Swapping side chains on a minibinder against a Sulfobacillus DoxA protein

The surface covered by the binder was made largely of loops, where aromatic side chains lay beside polar groups and exposed backbone, together with a greasy stretch of helix. It belonged to a thiosulphate:quinone oxidoreductase small subunit DoxA domain-containing protein from Sulfobacillus.

Target sequence: MQVQREVRQPAKAAVLKKQSIGMLIVAMFLTLWAYQFEHHGLWGKLVNYNKAPKLVLTGTTVSPHTLNLAVYRPNGPDTYGNFVVEVTVQGTTESTPAEVWGPKQLAAVNPSAIHNKYFFQKVSEGPWGFVVPLSAQATIQLPLSPAAQAKLQGQSQAVVTVEDVSGLKWQTTVPVK

Starting minibinder, 76 residues: SEFDPADKRRMLELIERLREAGDDPDLDDVLELIRLMRRNGVSSEMLQEVMRVMNYGSLEERQAFLEFLREFVRSQ

Here is the predicted structure of the unmutated complex.
Amino acid sequence: MQVQREVRQPAKAAVLKKQSIGMLIVAMFLTLWAYQFEHHGLWGKLVNYNKAPKLVLTGTTVSPHTLNLAVYRPNGPDTYGNFVVEVTVQGTTESTPAEVWGPKQLAAVNPSAIHNKYFFQKVSEGPWGFVVPLSAQATIQLPLSPAAQAKLQGQSQAVVTVEDVSGLKWQTTVPVK
Amino acid sequence: SEFDPADKRRMLELIERLREAGDDPDLDDVLELIRLMRRNGVSSEMLQEVMRVMNYGSLEERQAFLEFLREFVRSQ
Repeated sequence: MQVQREVRQPAKAAVLKKQSIGMLIVAMFLTLWAYQFEHHGLWGKLVNYNKAPKLVLTGTTVSPHTLNLAVYRPNGPDTYGNFVVEVTVQGTTESTPAEVWGPKQLAAVNPSAIHNKYFFQKVSEGPWGFVVPLSAQATIQLPLSPAAQAKLQGQSQAVVTVEDVSGLKWQTTVPVK
Repeated sequence: SEFDPADKRRMLELIERLREAGDDPDLDDVLELIRLMRRNGVSSEMLQEVMRVMNYGSLEERQAFLEFLREFVRSQ
């Protein structure tokens, strides 16, 4: 009977090392996040810093089939998303929106419909909504459903509202063409 | 720092549901958790980070984050 020595599996060890490095990175990030949160915990309860970025919607247009949403983020901390989770368009005489794009509808936007001005500061999409980083400037073409087109028919103006995940809202009133 | 006790219990329930959901977290649960955290004074920067990790993180990263978040909420 021959006794075999235990042979280490280099591929398994390499996988465990990669997983360990990944968990270390997450743990370090969470530690830094907890440190920032703990230091800002009292400040967080005061929350009324004007640290939240503004979104400028100048240049937004409503065409017969498309909301051309213009977004520009001129300020705010570089550590702030900004994750947009809702866009609505509503005729100014109506009490309800003609169209609502939630996080999943925004994430389904064709990447070719996002026209970024800058190569590095880009609006990009995730599984839920899209993110507008500092200095990003873009136009996003959001198709209007036939029902939304019909509701906007006969409206001279529409209000476009953008909401981020933090509950901040930005609005613009634009002509309906 | 003091979270409202009812909100704290609800946050812990949502965190556990998100942990149990694994690869299929319910977006409505994430958004409710964020709203409760906001109501209790958590900074907007931190709320954006919760969304980032839940939106872009791997399952491993999300699970580690949710474990940490549970302990944080419990401490409040």

Nothing here was measured at the bench; all structures and binding outcomes were computed.

At the start, binder helix 2 laid L27 and V30 against target W128, while R38 hydrogen-bonded to the backbone of target S166. On helix 3, Q48 hydrogen-bonded to target N82, S166 and the F83 backbone, and M51 sat among target F83, W128 and V165. Helix 4 rested on target L30 and A34. Each design was built from and compared with the current lead, the best design so far. All swaps were in the binder.

In the first design, L27Q and M51R made predicted binding much weaker. Binder L27 had covered target P103 and W128, with M51 also against W128. No reliable pose emerged, but polar and charged replacements plausibly suited this hydrophobic patch poorly. Neither swap could be blamed alone.

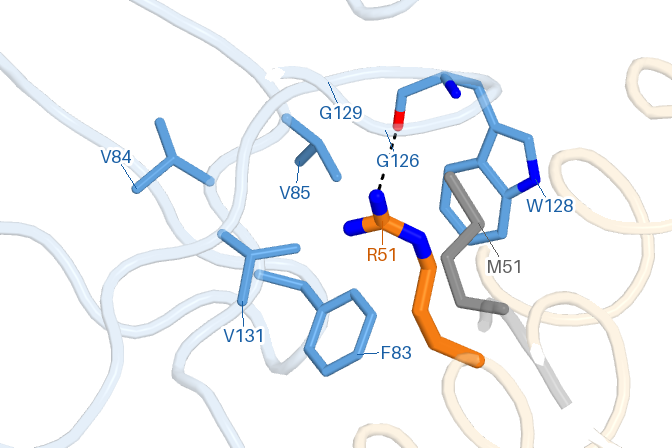
M51R near target F83, V85 and W128, with the old side chain gray, the new one orange and target residues blue. These views use one predicted model apiece and draw its polar contacts as dashes; the discussion ignores those that don't recur across predictions.

Next came E61F and F68V in helix 4, and the design was predicted to bind about as tightly as the current lead. Position 61 went from no stable contact to grazing target L32, while position 68 lost target L30 and A34. Either those contacts mattered little or the swaps offset each other, and neither was kept.

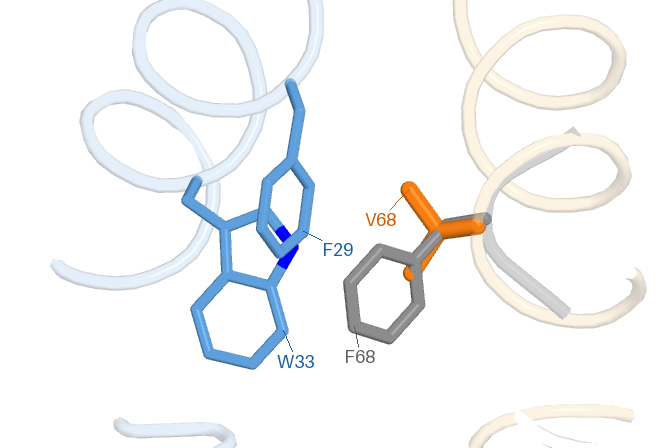
F68V near target F29 and W33, with the old binder laid onto the new pose.

Helix 3 then received Q48K and R52D, and the predicted outcome was a decline. Glutamine both donates and accepts hydrogen bonds, whereas lysine only donates, and aspartate lacks the long arm that R52 had laid on target F83. Either could have mattered, though the complex was too uncertain to show new contacts.

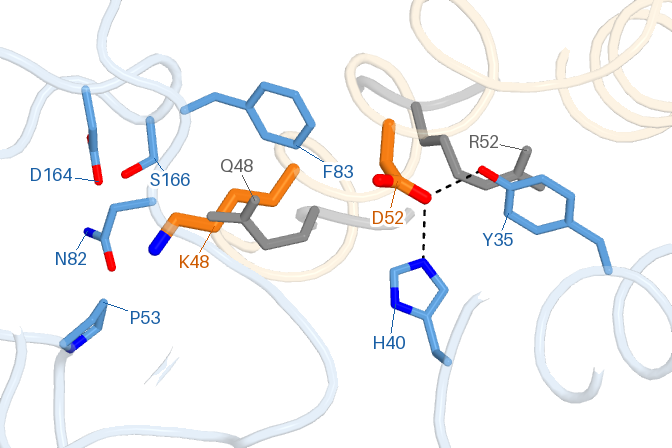
Q48K and R52D near target N82, F83, D164 and S166.

The Q48F and Y56R swaps hurt modelled binding. Phenylalanine could not supply the side-chain hydrogen bonds of Q48, and arginine replaced a helix 3 ring that had rested on target F83 and G126. Without a dependable pose, these remained only likely explanations.

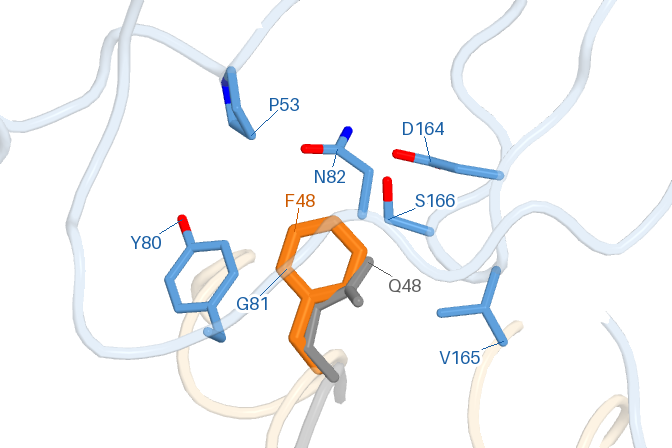
Q48F near target Y80, N82, V165 and S166.

The computed outcome for Q48L with F68N, relative to the current lead, was a heavy loss. Leucine removed the amide at position 48, and asparagine replaced the ring against target L30 and A34. The binder could not be placed reliably. The earlier tolerance of a design lacking F68 pointed toward Q48L, although asparagine might have carried its own cost.

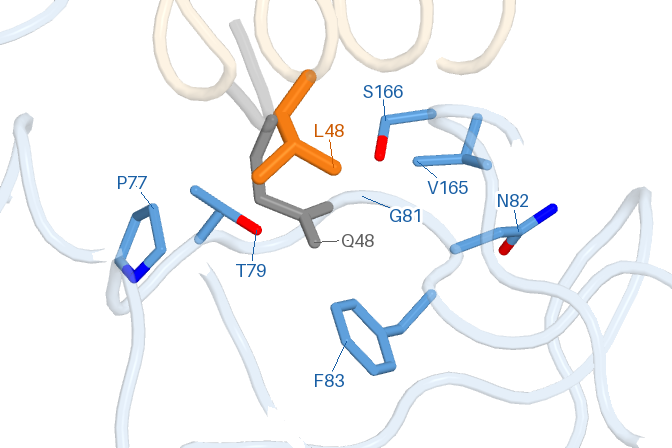
Q48L near target N82, F83, V165 and S166.

Under S44N and Y56F, both in helix 3, predicted binding was better. As the binder shifted, N44 kept target Y80 and added S166, while F56 kept target F83 and G126 and added E125 and V131. A longer polar side chain and a ring without its hydroxyl may each have fitted more closely. Both swaps were carried forward in the current lead.

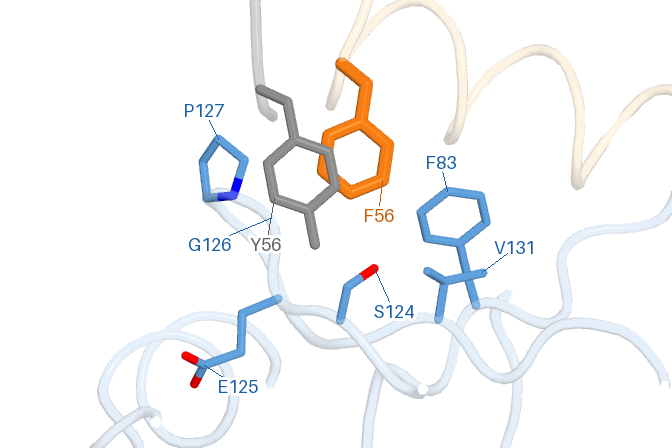
Y56F near target F83, E125, G126 and V131.

M51Y made predicted binding much stronger. In the current lead, this helix 3 methionine had touched target F83 and V165. Tyrosine kept both, added target V85 and W128, and hydrogen-bonded to the W128 backbone. Its ring probably filled the hydrophobic patch better while its hydroxyl found a polar partner. In the adjusted pose, binder N55 regained a hydrogen bond to that same backbone but left target F83 and G126, and binder M54 eased away from W128. This design became the current lead.

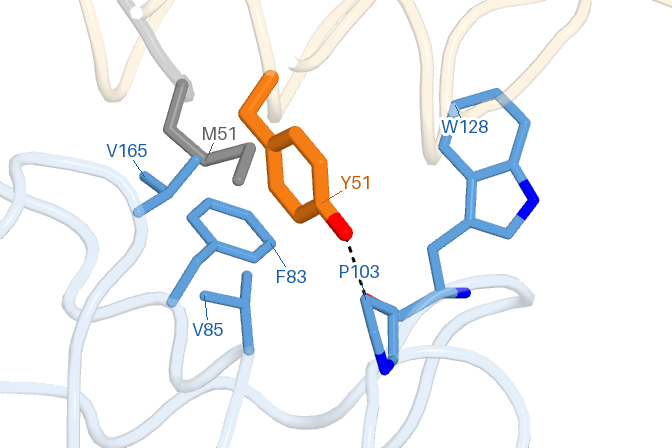
M51Y among target F83, V85, W128 and V165.

The next design carried M46E and was predicted to be a looser binder than the current lead. From helix 3, M46 had leaned on target F37, but glutamate found no lasting partner and the pose moved. Trading a greasy contact for an unpaired charge was the likely cost, so methionine stayed.

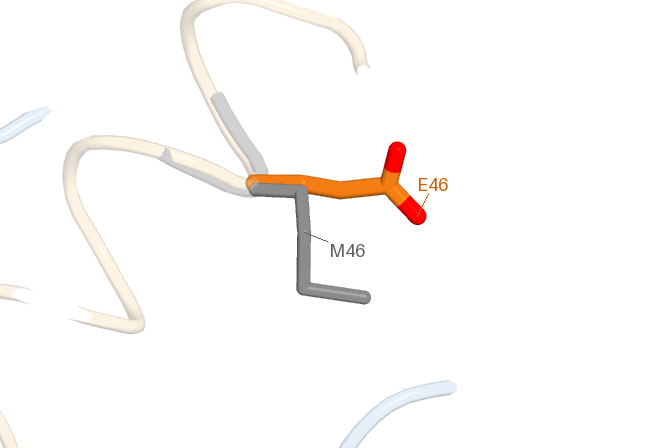
M46E, with the old binder laid onto the new pose and no target residue close enough to draw.

Another helix 3 swap, E45Q, brought essentially no change in computed binding. Glutamine stayed against target Y80 and added a hydrogen bond to target T79, but the binder shifted, and its Q48 and N44 backbone lost their bonds to target S166. Gain and loss may have cancelled, and the swap was not kept.

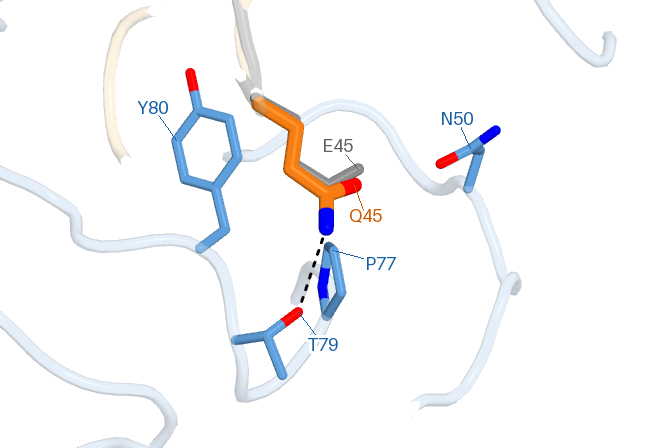
E45Q near target T79 and Y80, with the old binder laid onto the new pose.

The N44S and Q48H swaps badly hurt predicted binding. Serine only brushed target Y80 and S166, losing the backbone hydrogen bond that N44 had made to S166. Histidine packed widely and bonded to the backbone of target G81 and F83, but lacked glutamine's bonds to N82 and S166. Broader contact apparently could not replace well-matched polar geometry, though the swaps were not separated.

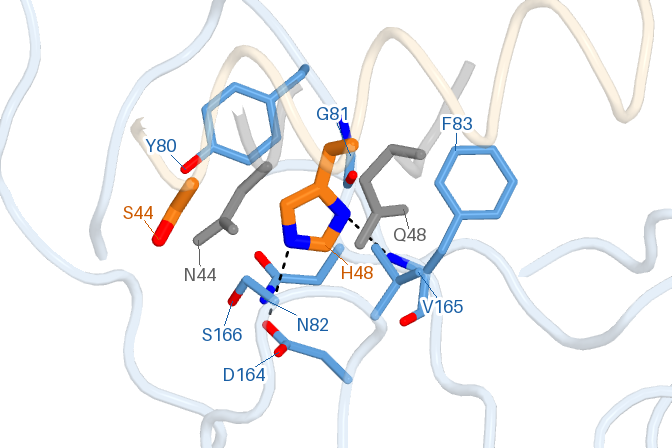
Q48H and N44S near target Y80, N82, F83 and S166.

For L27A with R52Y, the modelled result against the current lead was a large loss. Alanine was probably too short to cover target P103, K104 and W128 as L27 had, and a rigid tyrosine may have fitted target F83 less well than flexible arginine. There was no trustworthy pose to settle the matter.

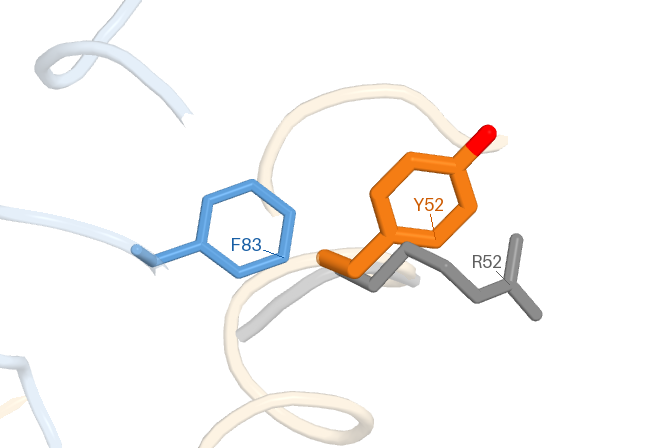
R52Y near target F83, with the variant laid onto the earlier design's pose.

Under M46Y, predicted binding was about unchanged. The side chain moved from target F37 to Q36, binder R38 picked up target G167, and binder N44 and Q48 lost their hydrogen bonds to target S166. Set beside M46E, this suggested that position 46 accepted a bulky neutral residue more readily than an acidic one. The current lead stood.

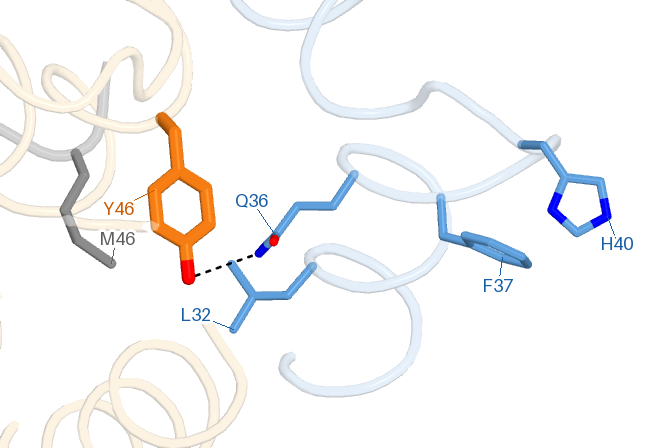
M46Y near target L32, Q36, F37 and H40.

Y51I and R52K made computed binding far weaker. No convincing pose was found, but isoleucine had neither the ring that spanned target F83, V85, W128 and V165 nor the hydroxyl for the W128 backbone. That seemed a likelier cause than the conservative lysine at a position touching target F83, although R52K was never tried alone.

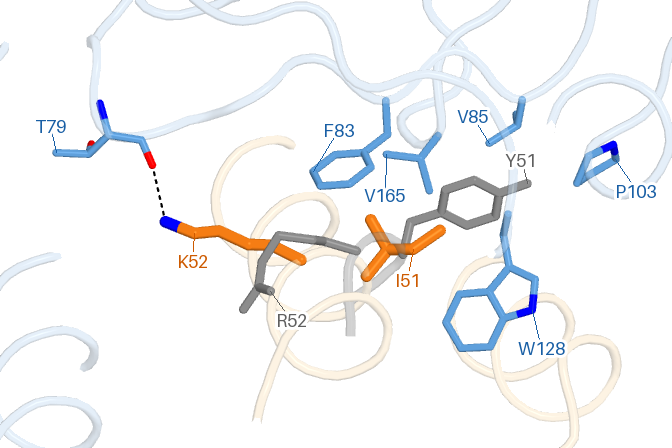
Y51I and R52K near target F83, V85, W128 and V165.

With L47I and F72V, the binder was predicted to hold the target more tightly than the current lead did. In helix 3, I47 kept leucine's contact with target S166 and added V165, while in helix 4, V72 gave up phenylalanine's contacts with target F37 and E38. The pose shifted, bringing binder N55 onto target F83 and taking binder Q48 off V165. Isoleucine's branching may have fitted better, or the smaller valine may have let the binder settle. Both entered the current lead.

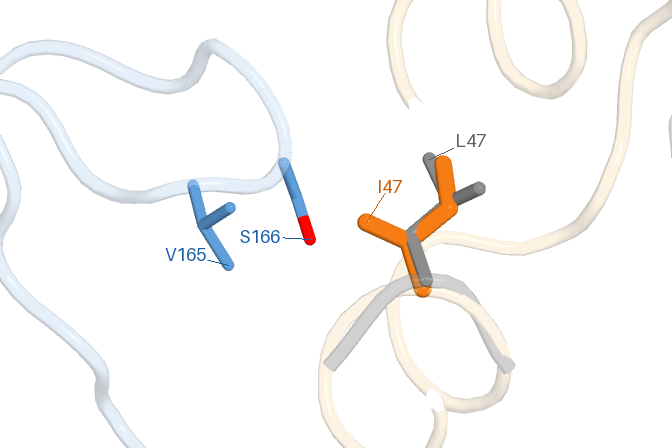
L47I near target V165 and S166, with the old binder laid onto the new pose.

Helix 4 then took A64S, with no real change in predicted binding. Neither alanine nor serine made a persistent contact with the target, which probably explained the indifference despite a shift in pose. Alanine was retained.

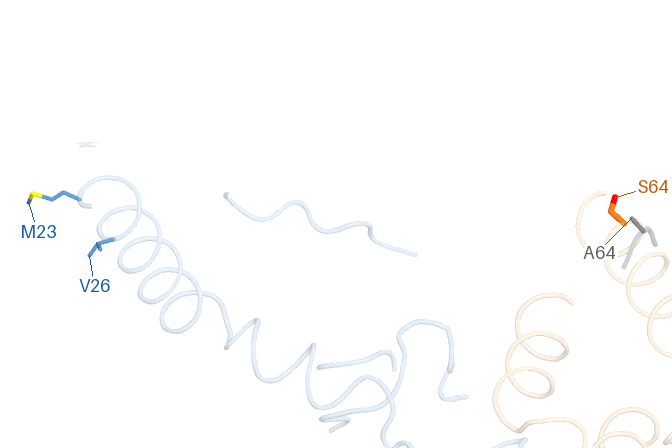
A64S near target M23 and V26.

The S1V and M54D swaps sharply hurt modelled binding. Position 1, in the opening loop, had no stable target contact before or after. In helix 3, M54 had only skimmed target W128, whereas aspartate lay against it. Pressing a negative charge onto that ring was the more plausible cause, and renewed contact between binder Q48 and target V165 did not compensate.

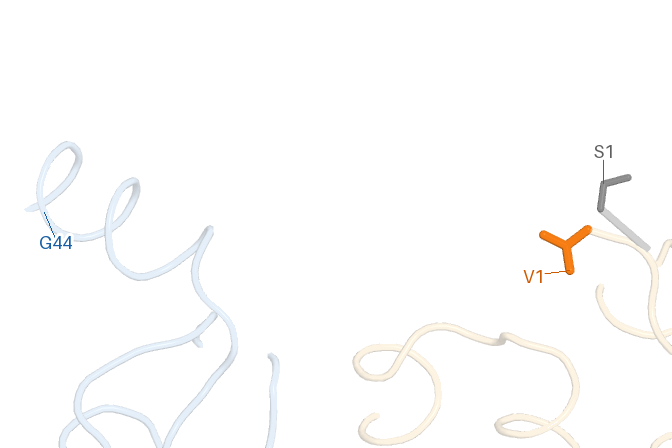
S1V near target G44.

The predicted outcome for F3V with R38Y was a large loss relative to the current lead. Position 3, in the opening loop, gained a contact with target W43. In helix 2, tyrosine still touched target S166 but lost arginine's hydrogen bond to its backbone. As the pose moved, binder Q48 also lost its bond to S166, and binder N44 left target Y80 and bonded to S166 through its side chain instead of its backbone. Since the Q48 bond had been lost harmlessly before, the missing arginine was a reasonable but unproven suspect.

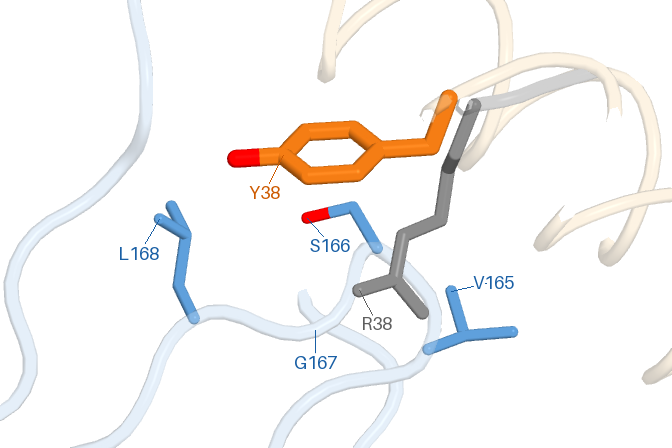
R38Y near target V165, S166, G167 and L168.

The best design overall carried S44N, L47I, M51Y, Y56F and F72V. It had a confidently modelled interface and was predicted to bind far better than the start.

Final sequence: SEFDPADKRRMLELIERLREAGDDPDLDDVLELIRLMRRNGVSNEMIQEVYRVMNFGSLEERQAFLEFLREVVRSQ

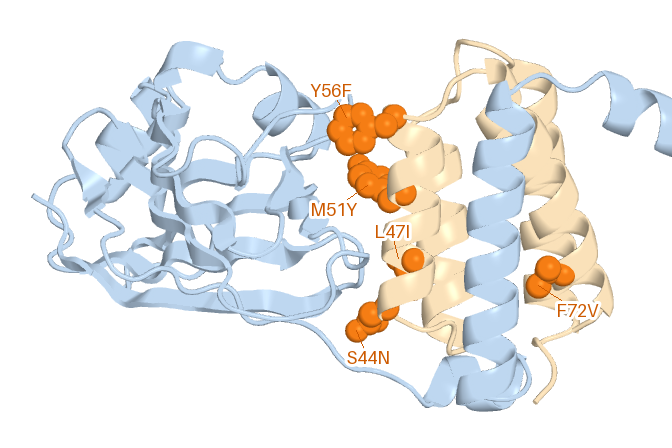
The whole final complex, with the target pale blue, the binder pale orange and side chains that differ from the start as orange spheres.

Against this target, the predictions favored an interface carried by binder helix 3. The clearest preference was tyrosine at 51, with its ring among target F83, V85, W128 and V165 and a hydrogen bond to the W128 backbone. Evidence from paired swaps favored glutamine at 48 for the polar groups around target N82, asparagine at 44 and isoleucine at 47 beside target S166, and arginine at 52 and phenylalanine at 56 on target F83. On helix 2, it favored a hydrophobic leucine at 27 over target W128 and arginine at 38 reaching the S166 backbone. Helix 4 was more forgiving, and position 72 needed no ring.

The predictions disfavored acidic residues at binder positions 46 and 54, which faced aromatic target side chains, as well as designs that replaced Q48, shortened L27 or made it polar, or took the ring from position 51.